Side-chain changes in a nanobody designed against a DUF3221 protein

The target is a DUF3221 domain-containing protein from Halobacillus, possibly a single domain of it: MLTLCLITGCTNAGPIKSFEGYFHTVEASNTLRIDCSSAVQENDPYDTDIGYMCKVEVTENTIIETEDGKKLNVNDLAELDVEKTNTPKGVKVDLAEEQDINTSSSSREGLKASKIVISN

The starting nanobody, numbered sequentially rather than by an antibody scheme, is: QVQLQESGGGLVQAGGSLRLSCAASGSISNFFFTGWYRQAPGKEREFVAGISWVGRTNYADSVKGRFTISRDNAKNTVYLQMNSLKPEDTAVYYCAVETPRPGRRSSYTTSDMDYWGQGTQVTVSS

The predicted pose of the binder on its target:
């Protein structure tokens, strides 16, 4: 009845192929810091945690675009960093393969994106 | 280096209200979490209320329904509106922030906070 039972599609916390979150900043080495708190499914029914940040790698094969289909690169994302815009930007991340974001901190750091869509 | 400055504390009668402010030297949107904590004499510092950089809020059970946390990104300030104050709310109130730590599960324990303000005294008399 706890976390697993309150949401339509209540499932185990297995690997996922995509998630939604909020774009925070671009780190060195083309890695994005993304707030993935709403996507992480954890076995804590009391909601005592602040949340999670995911590190998502942009590779040469990663497509980055706006909801309107405008193509972006990583330098364009750096101009959208929260410090510059002072506004959280929604993001949908399609992963290059199914990956675990639920088990540990290390599982949230090696994520590779096939597609990233930034909301307007 | 982030600097935080609390204000708005003081003496108030039970049932009264106060609004605390926490002004930051940097953009509060750049922090993962901003929280209010309090420490009464002889007690450990405890979580009161917090707001994530995207606006998710959390409250200690003892203050739910009475306290409201909010922020103003343009002023780099987080507020704690405290209503229906009780003598047991008497404490030094601190604001604190946590910067993003990718991968890591974050909690609102005091050990997770990276920067702390100097504190402001709130005294609720009966």
């Amino acid at each position: 009845m706890l976390t697993l039972c309150l949401i339509t599609g209540c499932t185990n916390a297995g690997p996922i192929k995509s998630f939604e979150g909020y774009f925070h900043t671009v780190e060195a080495s083309n890695t994005l810091r993304i707030d993935c708190s709403s996507a992480v499914q954890e076995n804590d029914p009391y909601d005592t945690d602040i949340g999670y940040m995911c590190k998502v790698e942009v590779t040469e094969n990663t497509i980055i675009e706006t909801e309107d289909g405008k193509k972006l690169n990583v330098n364009d994302l750096a101009e959208l960093d929260v410090e510059k815009t002072n506004t959280p930007k929604g993001v949908k991340v399609d992963l290059a393969e199914e990956q675990d974001i639920n088990t540990s901190s290390s599982s949230r750091e090696g994520l590779k994106a096939s597609k990233i869509v930034i909301s307007n | 280096q982030v600097q935080l400055q609390e204000s708005g504390g003081g003496l108030v009668q039970a049932g009264g209200s106060l609004r605390l402010s926490c002004a930051a030297s940097g953009s509060i949107s750049n922090f993962f979490f901003t929280g209010w904590y309090r420490q009464a004499p002889g007690k450990e510092r405890e979580f009161v209320a917090g707001i994530s950089w995207v606006g998710r809020t959390n409250y200690a059970d003892s203050v739910k329904g009475r306290f409201t946390i909010s922020r103003d990104n343009a002023k780099n300030t987080v507020y704690l509106q405290m209503n229906s104050l009780k003598p047991e709310d008497t404490a030094v109130y601190y604001c604190a922030v946590e910067t993003p730590r990718p991968g890591r599960r974050s909690s609102y324990t005091t050990s997770d906070m990276d920067y702390w303000g100097q504190g402001t005294q709130v005294t609720v008399s009966s």

All structures and effects here are computed rather than measured, with each outcome drawn from a comparison of predicted interfaces.

1. The first mutant changes S to G at position 106 and S to F at position 107, both in CDR3, and scores far below its parent, the starting design. In the parent, S106 forms backbone hydrogen bonds with target I50 and G51 and rests against I50, while S107 only grazes D49 and I50. The mutant cannot be placed reliably on the target. Glycine may loosen the paired backbone, or phenylalanine may crowd it, and neither change is kept.

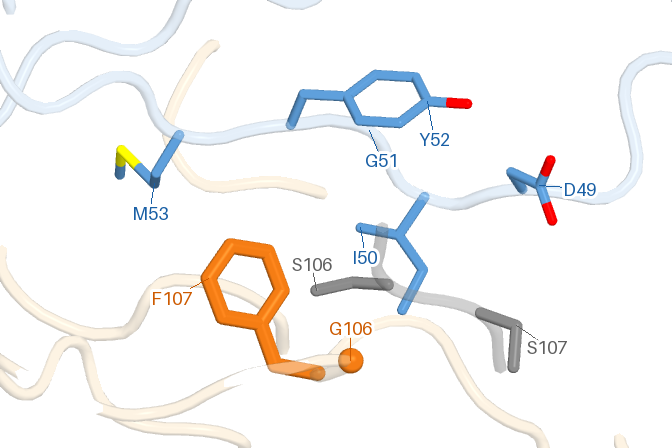
S to G at 106 and S to F at 107 on the parent's pose, with old side chains in gray, new ones in orange and target residues D49 to M53 in blue. In every panel, a dashed line is a polar contact in that particular model; the text counts only contacts that most of the models share.

2. Changing W to N at position 53 in CDR2 and R to Y at position 105 in CDR3 is predicted to be very damaging. The parent's W53 lies against target Y22, H24, D35, V82 and P88 and hydrogen-bonds to D35, while its R105 forms salt bridges with target D44 and D49. No dependable complex emerges for the mutant. Asparagine offers much less surface and tyrosine has no positive charge, so either could be responsible.

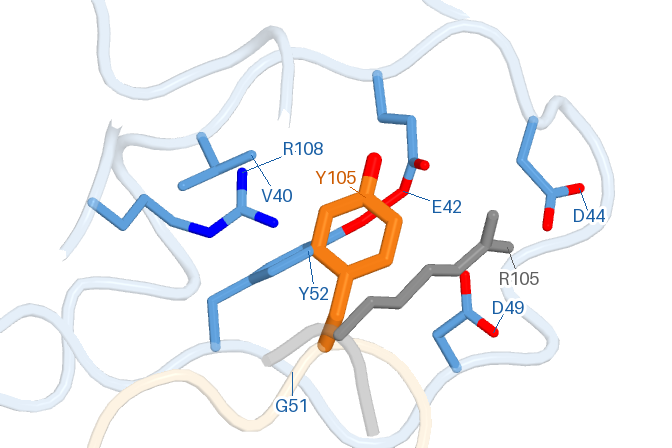
R to Y at 105 on the parent's pose, near target E42, D44, D49 and Y52.

3. With F to A at position 33 in CDR1, the nanobody is predicted to bind much worse. F33 contacts target I50, and without its ring the binding mode becomes uncertain. The ring probably helps bury this hydrophobic loop residue, although it may also support the nanobody's own loops.

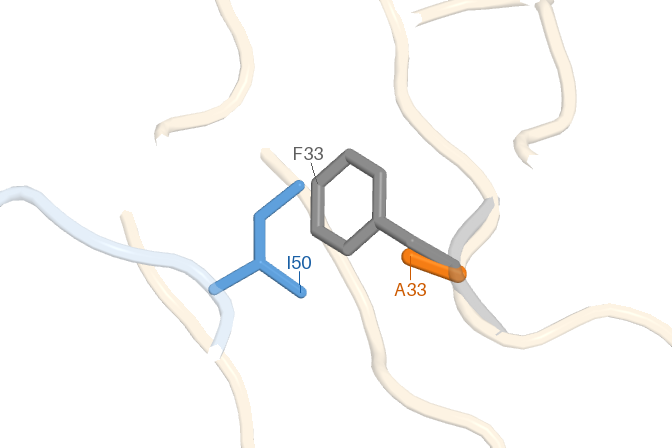
F to A at 33 on the parent's pose, beside target I50.

4. A change of R to H at position 56 in CDR2 scores far below the parent. The arginine forms a salt bridge with target D35 and a hydrogen bond with S37, whereas the mutant has no trustworthy placement. Histidine is shorter and mostly uncharged at neutral pH, which likely makes it a poor partner for the aspartate.

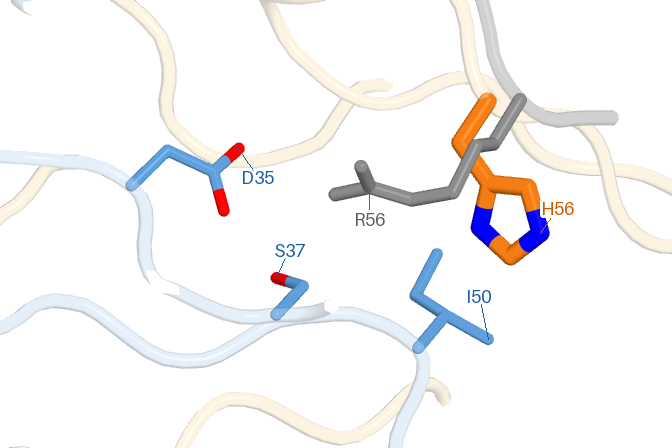
R to H at 56, with target D35, S37 and I50.

5. The mutant carrying F to L at position 32 in CDR1 and V to W at position 54 in CDR2 is predicted to bind far worse. In the parent, F32 covers the target stretch from I50 to M53, and V54 sits against target Y22 and P88. The mutant's orientation is unresolved. Leucine may cover too little, or tryptophan may be too large for the valine's place.

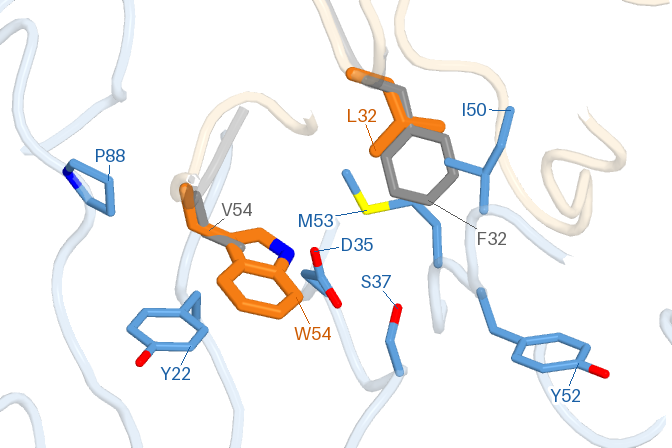
F to L at 32 and V to W at 54 on the parent's pose, with target Y22, I50, Y52, M53 and P88.

6. On its own, S to D at position 107 is predicted to be severely damaging. The serine has only marginal contact with target D49 and I50, yet no convincing complex forms once it is replaced. One plausible cause is repulsion between the new carboxylate and this acidic target loop.

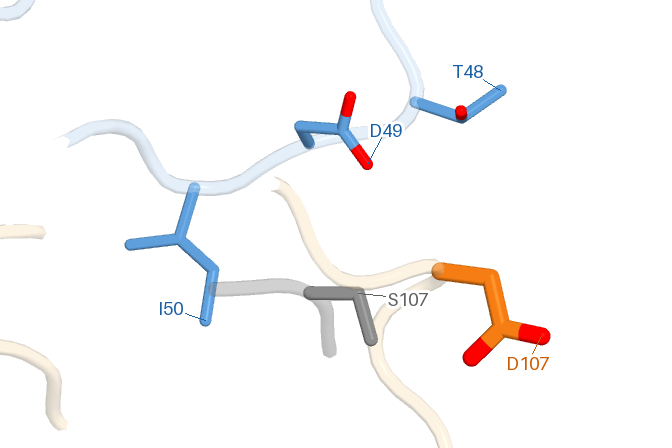
S to D at 107 on the parent's pose, with target T48, D49 and I50.

7. Changing P to R at position 100 and R to K at position 104, both in CDR3, gives a mutant that scores far below the parent. The nanobody's P100 rests on target H24 and M53, while R104 merely brushes the target. No reliable pose is obtained. Losing a rigid, compact proline is the more drastic step chemically, but the lysine may also contribute.

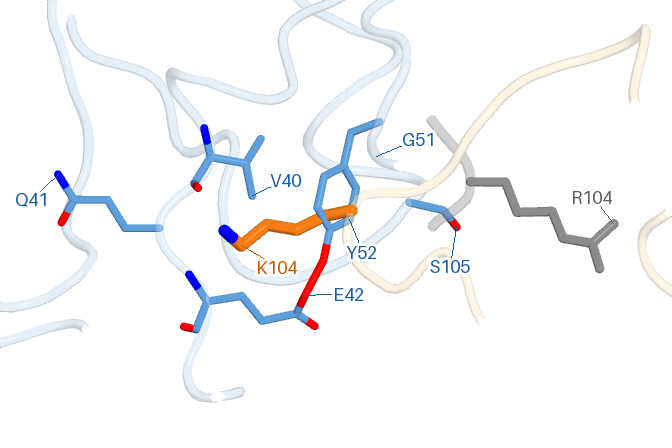
R to K at 104 on the parent's pose, near target E42, G51, Y52 and S105.

8. The change of R to T at position 101 in CDR3 is predicted to be advantageous, and this mutant becomes the parent. Both residues scarcely reach target M53, so direct contact does not explain the gain. Elsewhere, the nanobody's R105 gains hydrogen bonds to target Y52 and the N43 backbone, and its Y108 gains one to the D47 backbone. Threonine may help CDR3 settle against the target.

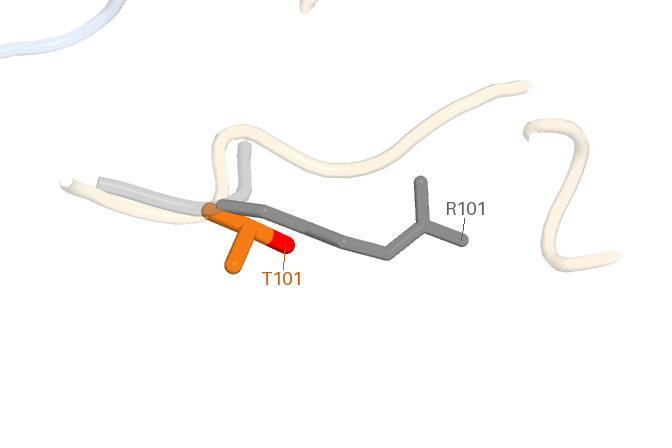
R to T at 101, with no target residue near enough to be drawn.

9. Made on the new parent, S to D at position 107 scores below it. Serine and aspartate both contact target T48 here. However, the nanobody's R105 loses its contact with target E42 and its hydrogen bonds to N43 and Y52, while P100 gains a backbone bond to target R33. An added negative charge may disturb how the nearby arginine meets the acidic loop.

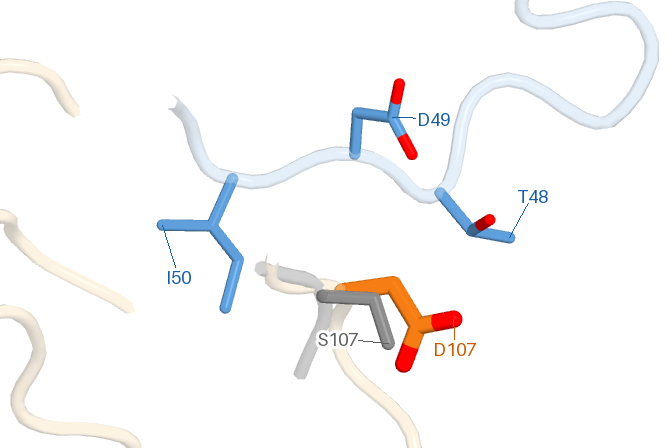
S to D at 107, beside target T48, D49 and I50.

10. With R to G at position 104, the nanobody is predicted to bind worse. The arginine only skims the target, and glycine actually adds a backbone hydrogen bond with target M53, but the neighboring R105 loses its bond to target Y52. Greater loop flexibility, or less positive charge near an acidic surface, could outweigh the new bond.

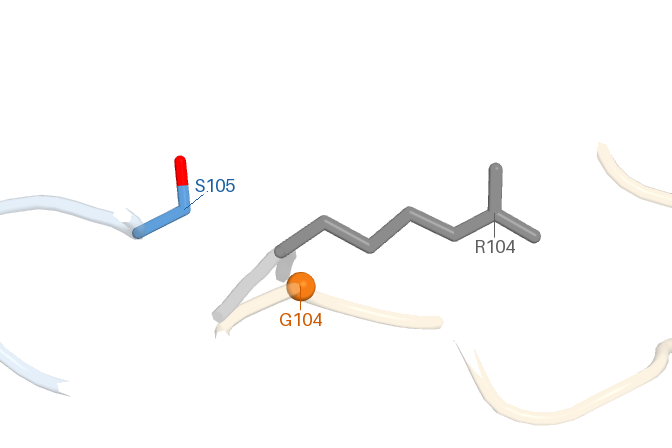
R to G at 104, with target S105.

11. Changing S to L at position 107 is predicted to be strongly damaging. Serine sits against target T48, whereas leucine leaves it and hardly reaches I50. The nanobody's Y108 gains contact with target D49 but loses its backbone pairing with T48, and R105 loses its contacts with E42 and N43. Since leucine is uncharged, this position appears sensitive to size or shape, and not just to charge.

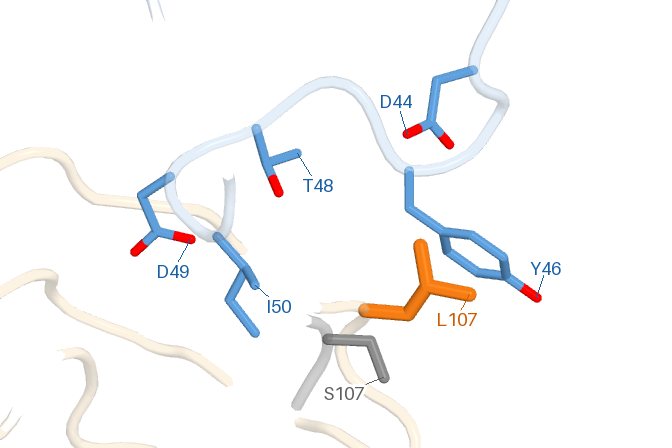
S to L at 107, with target D44, Y46, T48, D49 and I50.

12. The combination of F to W at position 32 and Y to F at position 108 in CDR3 is predicted to be tolerated, scoring about level with the parent, which is retained. W32 still covers target I50 to M53 and also reaches D35. F108 lacks the hydroxyl that bonded to the target's D47 backbone, but keeps the backbone pairing with T48 and the contacts with T48 and I50. Either aromatic ring seems adequate at each site, although opposing effects could cancel.

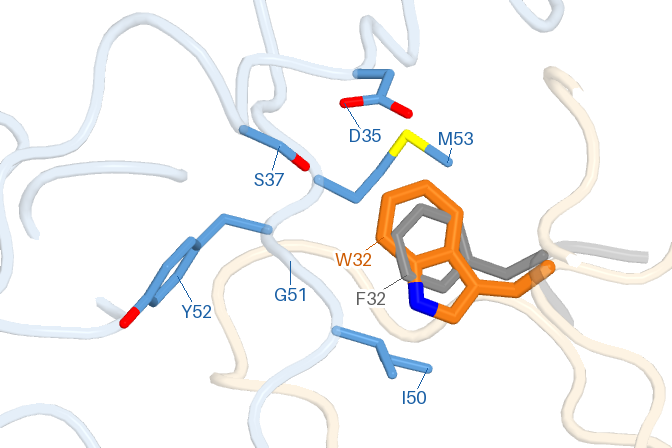
F to W at 32, with target D35, S37 and I50 to M53.

13. A mutant with S to D at position 29 in CDR1 scores far below the parent. The serine touches and hydrogen-bonds to target N86, while the mutant finds no well-defined position on the target. A carboxylate may be costly to bury near target V82, with the acidic E83 also close.

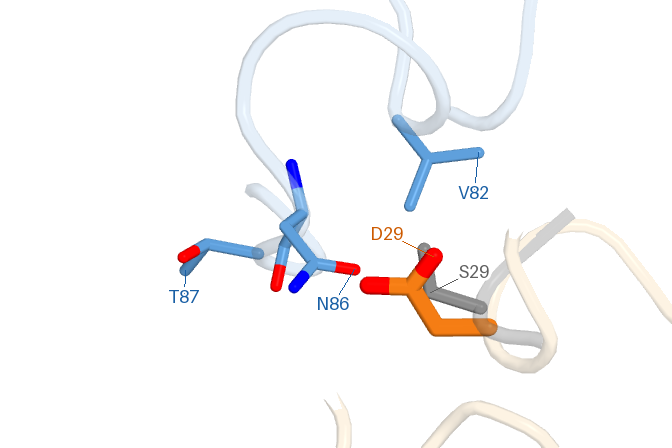
S to D at 29 on the parent's pose, with target V82, N86 and T87.

14. The change of G to R at position 103 in CDR3 is predicted to weaken binding greatly. The glycine backbone hydrogen-bonds with the backbone of target M53 and with target R108, and the mutant yields no credible complex. So close an approach probably leaves little room for a side chain, especially a positive one beside the target's arginine.

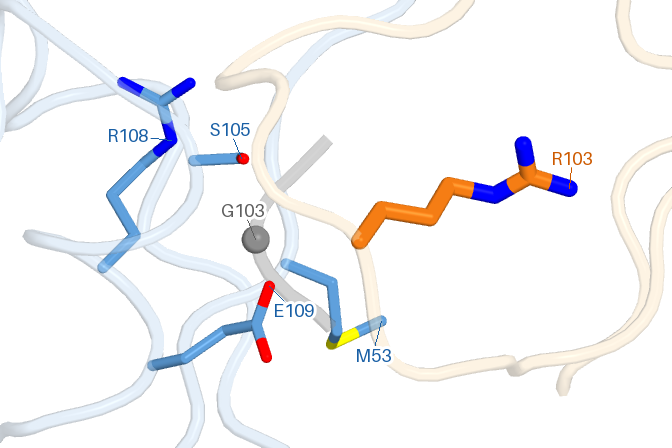
G to R at 103 on the parent's pose, with target M53, S105, R108 and E109.

15. With S to L at position 29 and P to T at position 102 in CDR3, the nanobody is predicted to bind much better, and this mutant becomes the parent. L29 gives up the serine's hydrogen bond to target N86, but nestles against V82, N86, T87 and P88 and bonds to H24 through its backbone. Where P102 touched target R33 and K55, T102 lies along M53, C54 and K55 and hydrogen-bonds to E109. The nanobody's W53 also gains contact with target F23 and M53. Both added hydrophobic burial and the threonine hydroxyl could help, and their shares cannot be separated. The hydrogen bonds gained in mutant 8 disappear, as R105 bonds to the target's D44 backbone instead, so they seem dispensable.

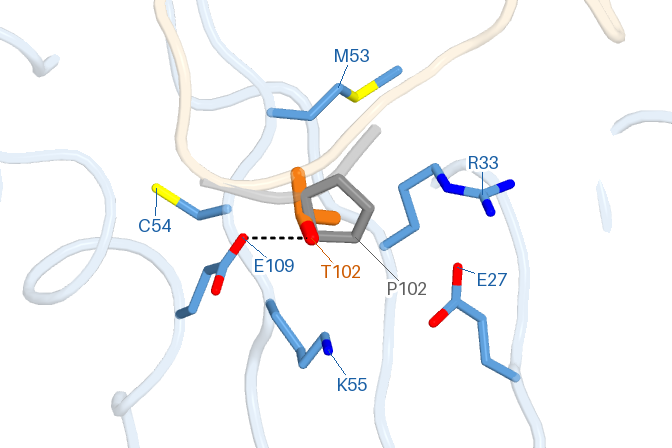
P to T at 102, with target R33, M53, C54, K55 and E109.

16. Changing R to F at position 105 scores far below the new parent. The arginine forms salt bridges with target E42 and D49, bonds to the D44 backbone and lies against Y46 and Y52. Phenylalanine instead sits on target G51, Y52 and M53, and the nanobody's N30, F32 and P100 lose contacts with H24, I50 and M53, respectively. A neutral ring apparently cannot replace the charge that anchors the acidic loop, consistent with the tyrosine in mutant 2.

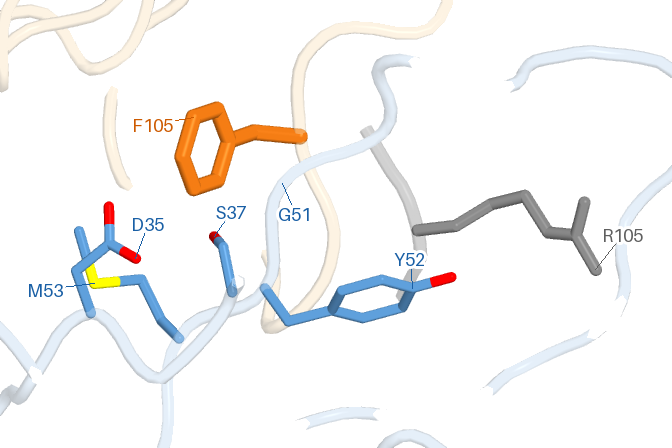
R to F at 105, with the parent laid onto the mutant's pose and target D35, S37, G51, Y52 and M53 drawn.

17. Together, N to S at position 30 in CDR1 and S to T at position 107 are predicted to be highly damaging. S30 keeps the backbone bond to target H24 and the contact with E83, and T107 still meets T48, so the local contacts do not explain the drop. Nearby, the nanobody's S27 loses its hydrogen bond to target N86, and L29 loses contact with T87 and P88. CDR1 may have shifted, but either change could be the cause.

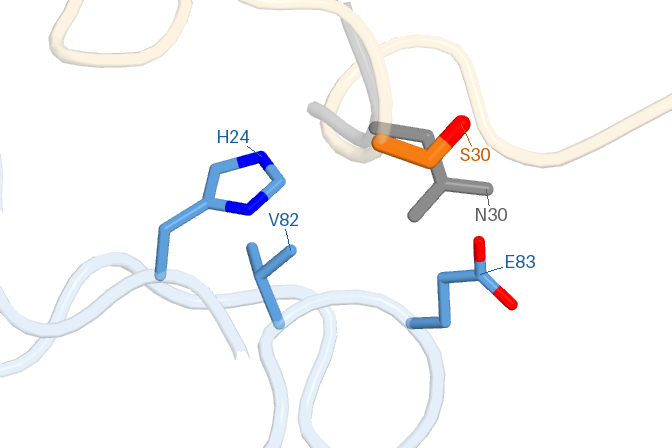
N to S at 30, with target H24, V82 and E83.

The best design is mutant 15, which carries S to L at position 29, R to T at position 101 and P to T at position 102. It has a confidently modelled interface and is predicted to bind far better than the starting nanobody.

Its sequence is: QVQLQESGGGLVQAGGSLRLSCAASGSILNFFFTGWYRQAPGKEREFVAGISWVGRTNYADSVKGRFTISRDNAKNTVYLQMNSLKPEDTAVYYCAVETPTTGRRSSYTTSDMDYWGQGTQVTVSS

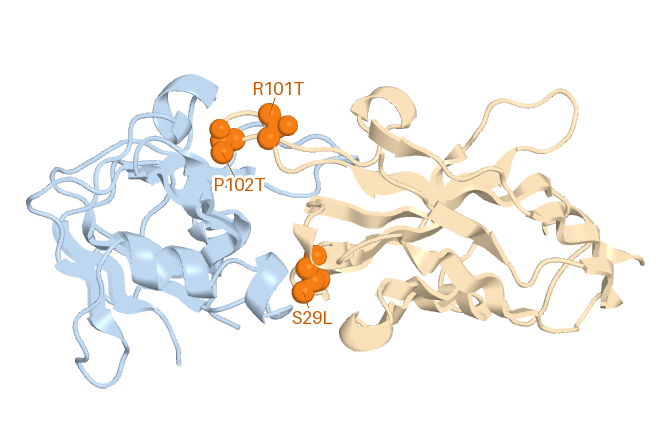
The final complex, with the target in pale blue, the nanobody in pale orange and the side chains that differ from the start as orange spheres.

Against this target, the predictions favor positive side chains at two acidic sites: nanobody R105 at the loop bearing target E42 and D49, and R56 at target D35. They favor aromatic cover of the target's I50 to M53 stretch by positions 32 and 33, while the nanobody backbone at 103, 106 and 108 pairs with target M53, I50/G51 and T48. In the best model, W53, V54 and L29 cover the largely hydrophobic surface around target Y22, V82 and P88, and T102 offers a hydroxyl to target E109, though none of these was tested alone. Threonine is preferred to arginine at 101, and glycine at 103, arginine at 104 and serine at 107 are best retained. The changes to avoid are losing the charge at 56 or 105, removing the ring at 33, placing aspartate at 29 or 107, and adding bulk at 103 or 107.